Biochemist: The target is a Streptomyces DNA primase, or possibly one domain of it: MTFAERREAVEWLASQSYDPLRVRRAWATSRSALVPGAGPCFDTIRMPAPLVRRIAGARDRTSIQAALAEHGITTAVMADGWPRVYYVLIPPGTREQREQWDVPGVERLTPTCRIPLPAPGRTELPGAHWVLPAPAGPGDLCAPDGIRRFVTG

The starting design is a 91-residue minibinder: GISDKDMDLFSSQYDKVENAENAKEYTKELQGLYRIYQKLLRDYPEDKKEIKKLFLIYLNHLIGHAKEEKKTDPAYKKVLKKLLKIKKKVN

Structure prediction before any mutation:
């Protein structure tokens, strides 16, 4: 990835907020930025961490990554808390295209929900961080069907 | 080990520190975080080493935050001093 491509990816991701400059300022001071869970750049699926650990059969980062990869999920996954929760970024949809998920605690977030979006290079605790690489653009977002298979599997 | 409930309390308090709007609020919430750390040490004596290691990771990240904030807000000089004082007490 070139420097220009990295800069473009950062600007795209920050545009999830109506005030992208606020997001970039937060990242410059090593903070996550609260952004809508559903917006112009991506929508979000929230998964409880206990569910993810049960499906993966493990608690460690490498095993979680491998379990996600078995379902074709290789980018655009972040965690928050200890973790308490995982967030998967998916292509944006309309409000009417939101669907109920039949798995307790798994939810496609609404635009009024906020998520703590970490800087693209933030991959470790403390706070919100990427478990799989931050998306560099729309093509790096996860397909909802892959996440559905993972949580129902 | 440390319960998910207690770790959620710790994480929630950390979020308040990270999202503080000014140095005064930051100091207040930082003190709250330190108190939760001390409670974890009391409640989980078998996990003391791991709790200290975890807290140092969080503290070092907050020190980085405070150093960046200090560049544009001199009030964070005191915040940084308090963070460094707490770090000494952890060891």
């Amino acid at each position: 990835m070139t420097f220009a491509e990295r800069r473009e990816a950062v600007e795209w991701l920050a545009s999830q907020s109506y005030d992208p400059l606020r997001v970039r300022r937060a990242w410059a001071t090593s903070r996550s930025a609260l952004v809508p869970g559903a917006g112009p750049c991506f929508d979000t699926i929230r998964m409880p961490a206990p569910l993810v650990r049960r499906i993966a059969g493990a608690r460690d980062r490498t095993s979680i990554q491998a379990a996600l990869a078995e379902h074709g999920i290789t980018t655009a996954v972040m965690a928050d808390g200890w973790p308490r929760v995982y967030y998967v970024l998916i292509p944006p949809g309309t409000r009417e295209q939101r669907e109920q998920w039949d798995v307790p605690g798994v939810e496609r977030l609404t635009p009024t929900c906020r998520i703590p979006l970490p800087a693209p290079g933030r991959t470790e605790l403390p706070g919100a961080h990427w478990v799989l690489p931050a998306p560099a653009g729309p093509g790096d977002l996860c397909a909802p069907d892959g996440i559905r298979r993972f949580v129902t599997g | 080990g440390i319960s998910d409930k207690d770790m959620d309390l710790f994480s929630s308090q950390y979020d308040k520190v990270e999202n503080a709007e000014n140095a005064k609020e930051y100091t207040k919430e930082l003190q709250g975080l330190y108190r939760i750390y001390q409670k974890l040490l009391r409640d989980y004596p078998e996990d003391k080493k791991e709790i200290k290691k975890l807290f140092l990771i969080y503290l070092n990240h907050l020190i980085g935050h405070a150093k960046e904030e200090k560049k544009t807000d001199p009030a964070y000089k005191k915040v940084l001093k308090k963070l460094l004082k707490i770090k000494k007490k952890v060891n």

How does it sit?

Structural biologist: It uses helices 1 and 3 against a site made largely of loops. Binder M7 and L54 rest on target W82, while binder Y14, Y58 and H61 gather around target P126. Binder E18, H65, E68 and E69 meet the target's T29 to R31 stretch. These structures and outcomes are all computed, with no measured affinities behind them.

Biochemist: Binder H61, in helix 3, touches target S30 and P126 and hydrogen-bonds to the S30 backbone. Is H61V predicted to bind worse?

Structural biologist: Yes, worse, and it has no reliable pose. Valine cannot make that hydrogen bond, which this design may depend on. H61 stays.

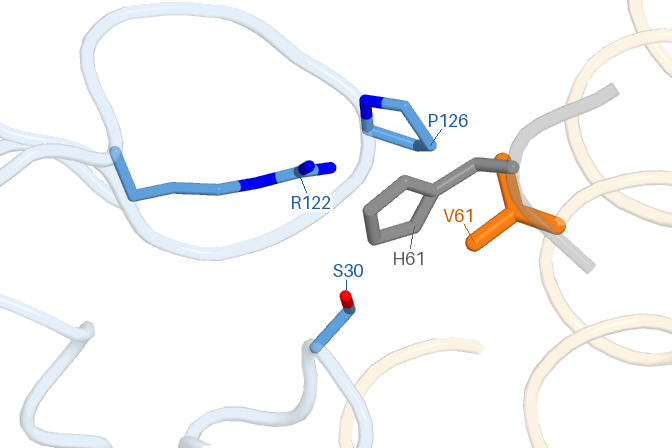
H61V beside target S30, R122 and P126, with the old side chain gray, the new one orange and target residues blue. These views use one predicted model apiece and draw its polar contacts as dashes; the text goes by what most predictions agree on, which may be fewer bonds.

Biochemist: Binder Y14 lies against target P126, G64 has no steady partner, and H65 meets target T29 and R31. With Y14W, G64D and H65R, which way would predicted binding move?

Structural biologist: Sharply upward, most likely, making this the best design so far. W14 stays on P126, D64 finds no partner, and R65 leans on R31 despite their like charges. Binder E18 gains a hydrogen bond to the target's S32 backbone. Tryptophan's broader ring may cover proline better, but this design cannot separate the replacements.

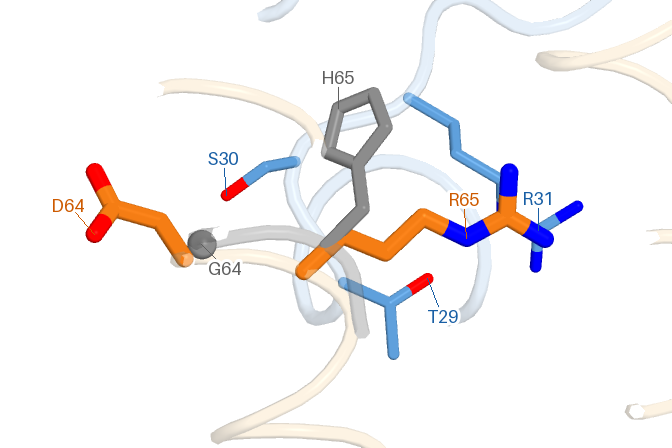
H65R and G64D with target T29, S30 and R31.

Biochemist: Binder Y58, in helix 3, also rests on target P126. What is expected of Y58K?

Structural biologist: Likely much weaker binding than the best design so far, with no dependable placement. A charge probably suits this nonpolar contact poorly. We keep Y58.

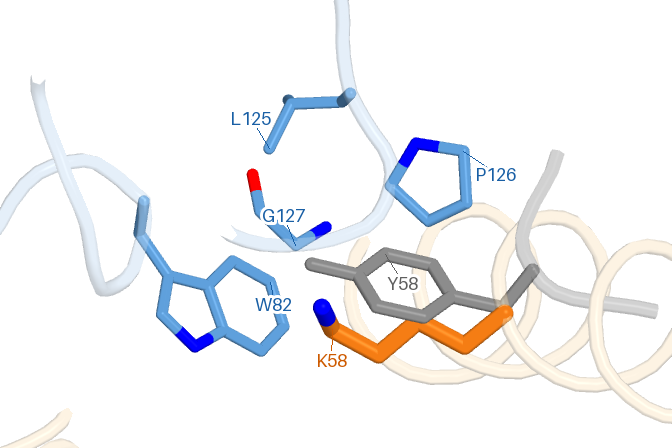
Y58K near target W82, L125, P126 and G127.

Biochemist: Binder M7 touches target W82 and Y58 touches P126, while H61 meets P126 and hydrogen-bonds to S30 and R122. Would M7E, Y58M and H61K be predicted to bind less well?

Structural biologist: Yes, far less well, so they are dropped. The pose is uncertain. New charges beside W82 and P126 could be costly, though no single replacement can be blamed.

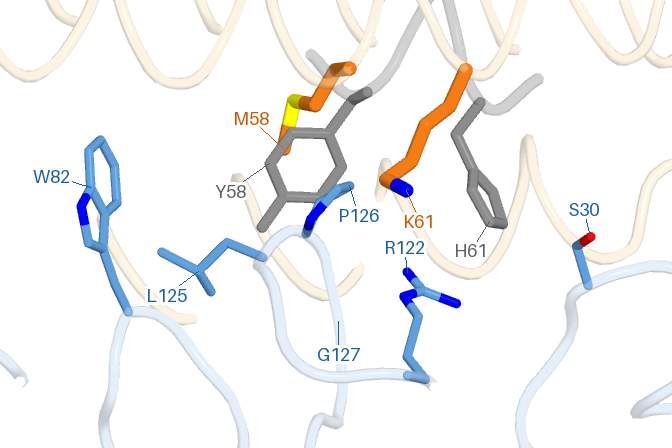
H61K and Y58M amid target S30, W82, R122 and the L125 to G127 loop.

Biochemist: Binder S11 grazes target G81 and W82, I57 brushes L125 and P126, and Y58 contacts P126. Do S11K, I57V and Y58H improve predicted binding?

Structural biologist: No, they make it much worse and are set aside. No clear pose emerges. Lysine might crowd the W82 loop, or histidine might be too polar for P126.

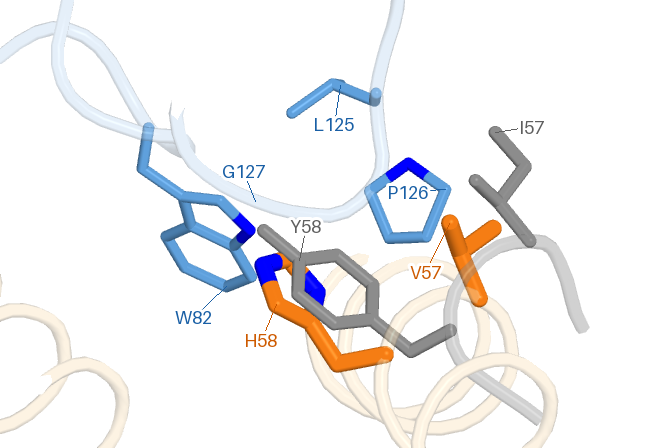
Y58H and I57V near target W82, L125, P126 and G127.

Biochemist: Again, binder I57 just reaches target L125 and P126, and Y58 sits on P126. Is the design with I57K and Y58M expected to bind worse?

Structural biologist: No, the prediction is better, and it becomes the best design so far. K57 forms a salt bridge with target E124, a plausible source of the gain. M58 keeps the P126 contact, so that position apparently needs no ring. Binder H61 loses its hydrogen bond to target S30.

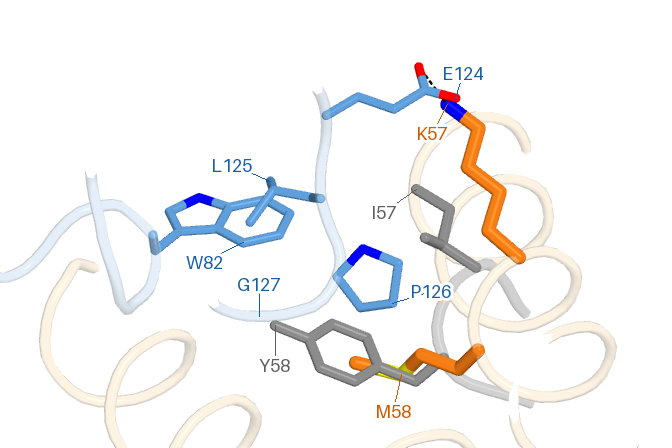
Y58M and I57K with target W82 and the E124 to G127 loop.

Biochemist: Binder H61 now lies against target R122 and P126. If this design acquires H61V, where does predicted binding go?

Structural biologist: Upward, most likely, and V61 joins the best design so far. It contacts P126. The same replacement was unfavorable earlier, but with the S30 hydrogen bond already gone, there is presumably less to lose, and a compact nonpolar group suits proline.

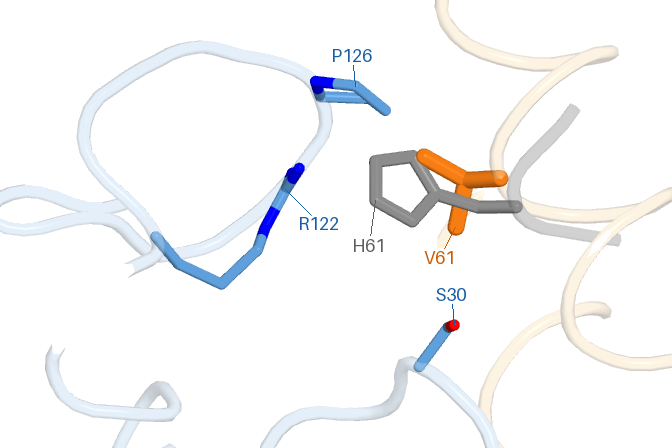
H61V with target S30, R122 and P126.

Biochemist: Binder F10, in helix 1, currently has no consistent target contact. What is the forecast for F10E?

Structural biologist: Likely impaired binding, so F10 remains. E10 touches and hydrogen-bonds to target W82, while binder D4 loses a salt bridge with target R59. Perhaps the new bond does not repay stripping water from a carboxylate.

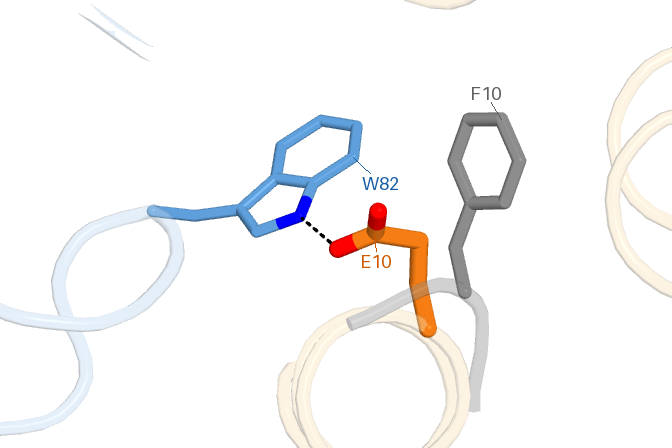
F10E beside target W82.

Biochemist: Binder E69, in helix 3, rests against target T29. Would E69I bind less well in the predictions?

Structural biologist: Yes, far less well, and we retain E69. Isoleucine scarcely reaches T29. Losing a negative charge near target R31 may also matter, but the contacts alone do not explain so large a drop.

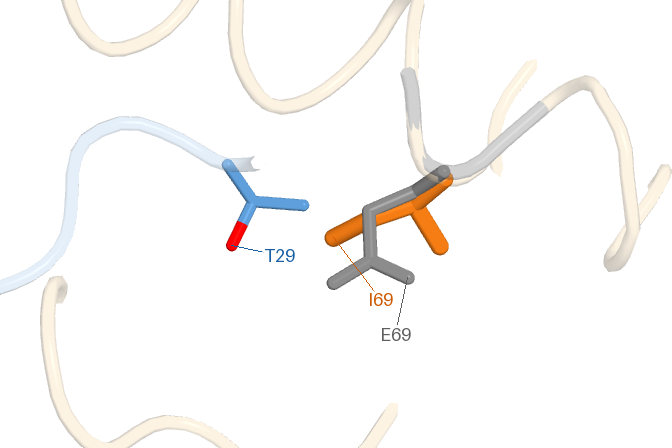
E69I beside target T29.

Biochemist: Binder W14 and V61 both touch target P126. Do W14Y and V61T improve computed binding?

Structural biologist: No, it is predicted to be much worse, and neither is kept. Y14 contacts P126 and G127, while T61 only skims S30, R122 and P126. A smaller ring and a more polar neighbor may both weaken the cover over the proline.

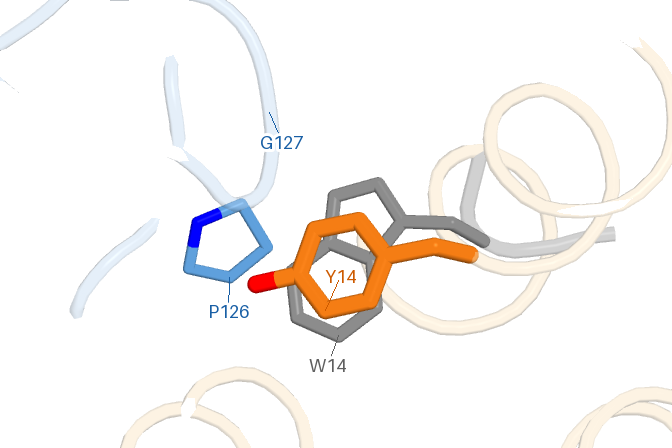
W14Y with target P126 and G127.

Biochemist: Back to binder F10, which lacks a steady partner. Is F10M predicted to bind worse?

Structural biologist: No, about equally, so F10 stays. M10 reaches target W82, and the bridge from binder D4 to target R59 disappears. F10E lost that bridge too, which suggests its penalty came from the charge.

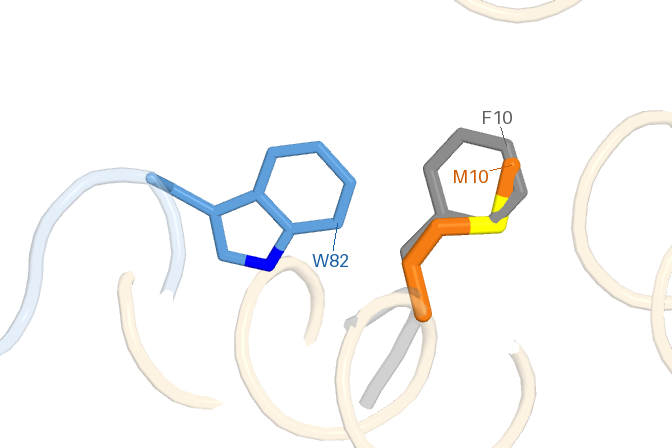
F10M beside target W82.

Biochemist: Binder E18 touches target R31 and hydrogen-bonds to the S32 backbone. Binder R65 meets target T29 and the like-charged R31. Which way would E18Q and R65L move predicted binding?

Structural biologist: Steeply downward, most likely, so both are discarded. Q18 keeps R31 but loses the hydrogen bond, and L65 still touches T29 and R31. Binder V61 slips off target P126, and binder E69 off T29. Any relief from repulsion seems outweighed, perhaps by losing the acid at 18.

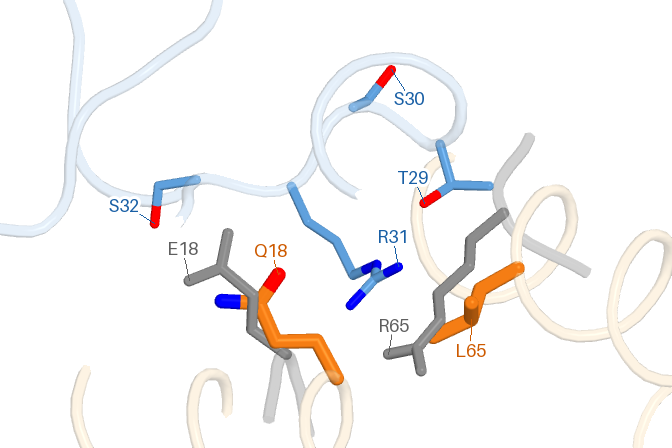
R65L and E18Q along target T29 to S32.

Biochemist: With binder E18 on target R31 and S32, and binder E69 on target T29, what is expected of E18F and E69R?

Structural biologist: Likely greatly impaired binding, without a trustworthy pose. Together they remove the acids flanking target R31 and add a positive charge, which probably makes that patch repulsive. Both glutamates stay.

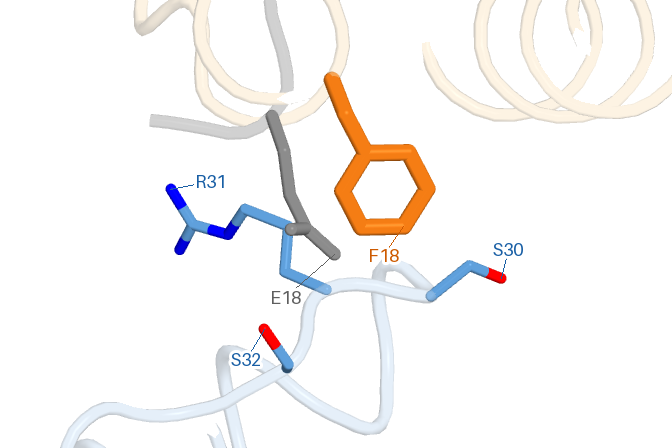
E18F near target S30, R31 and S32.

Biochemist: Binder W14 covers target P126. Would W14F alone be predicted to bind less well?

Structural biologist: Yes, far less well, so W14 is retained. F14 touches P126 and G127, but binder E18 loses its hydrogen bond to target S32. This isolates position 14 and, consistent with the tyrosine design, suggests that the larger indole ring matters.

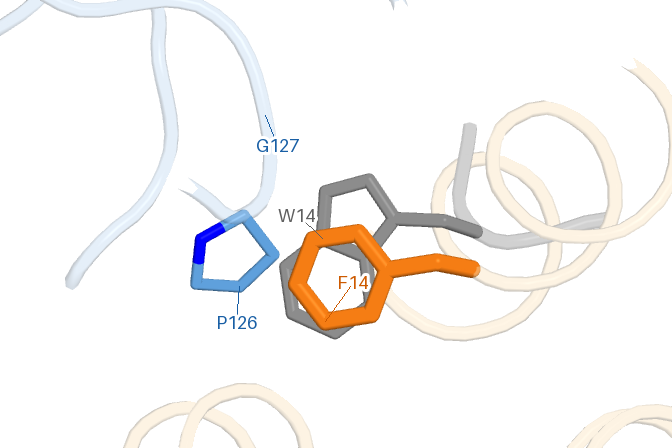
W14F with target P126 and G127.

Biochemist: Binder F10 has no stable contact, E18 engages target R31 and S32, and K57 bridges to target E124. Do F10I, E18D and K57R improve predicted binding?

Structural biologist: No, they make it far worse and are not adopted. I10 touches target W82, D18 trades the S32 bond for a backbone hydrogen bond with R31, and R57 meets E124 without a salt bridge. Binder R65 and E69 gain polar contacts, yet these seem not to compensate. Side-chain geometry may matter as much as charge.

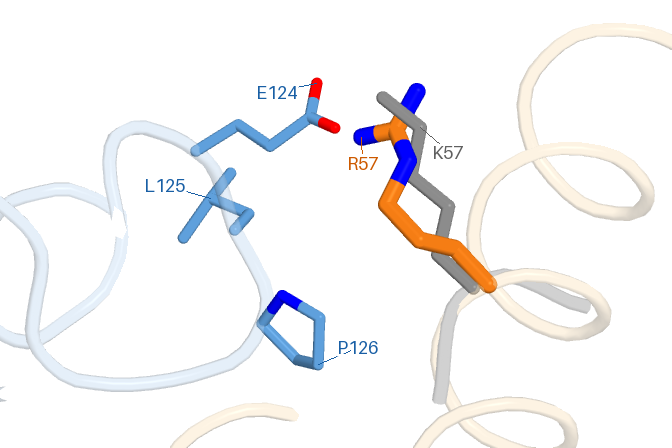
K57R with target E124, L125 and P126.

Biochemist: Which design is best overall?

Structural biologist: The one carrying Y14W, I57K, Y58M, H61V, G64D and H65R. It has a confidently modelled interface and is predicted to bind far better than the start: GISDKDMDLFSSQWDKVENAENAKEYTKELQGLYRIYQKLLRDYPEDKKEIKKLFLKMLNVLIDRAKEEKKTDPAYKKVLKKLLKIKKKVN

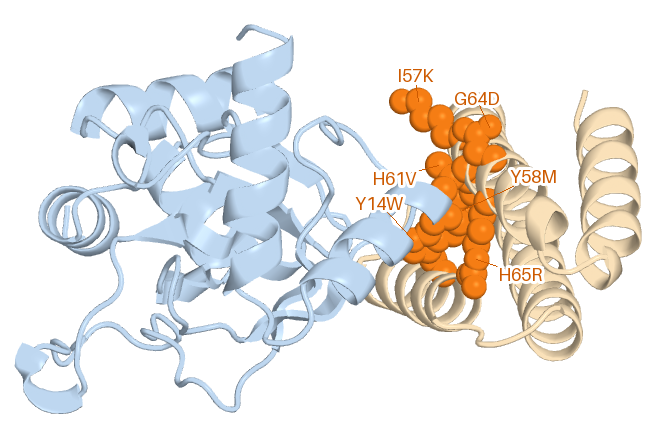
The final complex, with the target pale blue, the binder pale orange and side chains that differ from the start as orange spheres.

Biochemist: What does this target want from a binder?

Structural biologist: The predictions favor nonpolar cover for target P126: tryptophan at binder position 14, methionine or tyrosine at 58, and valine at 61 once histidine's hydrogen bond there is gone. Binder M7 and L54 supply hydrophobic contact with target W82. Around that core, the favored design has lysine at 57 for target E124, and glutamates at 18 and 69, with arginine at 65, along target T29 to S32. Some of those preferences rest only on combined replacements.

The predictions argue against a smaller ring at binder position 14, a positive charge at 58, an acid at 10, and giving up either glutamate. An added contact does not by itself mean better predicted binding, and a replacement's effect can reverse when its neighbors change.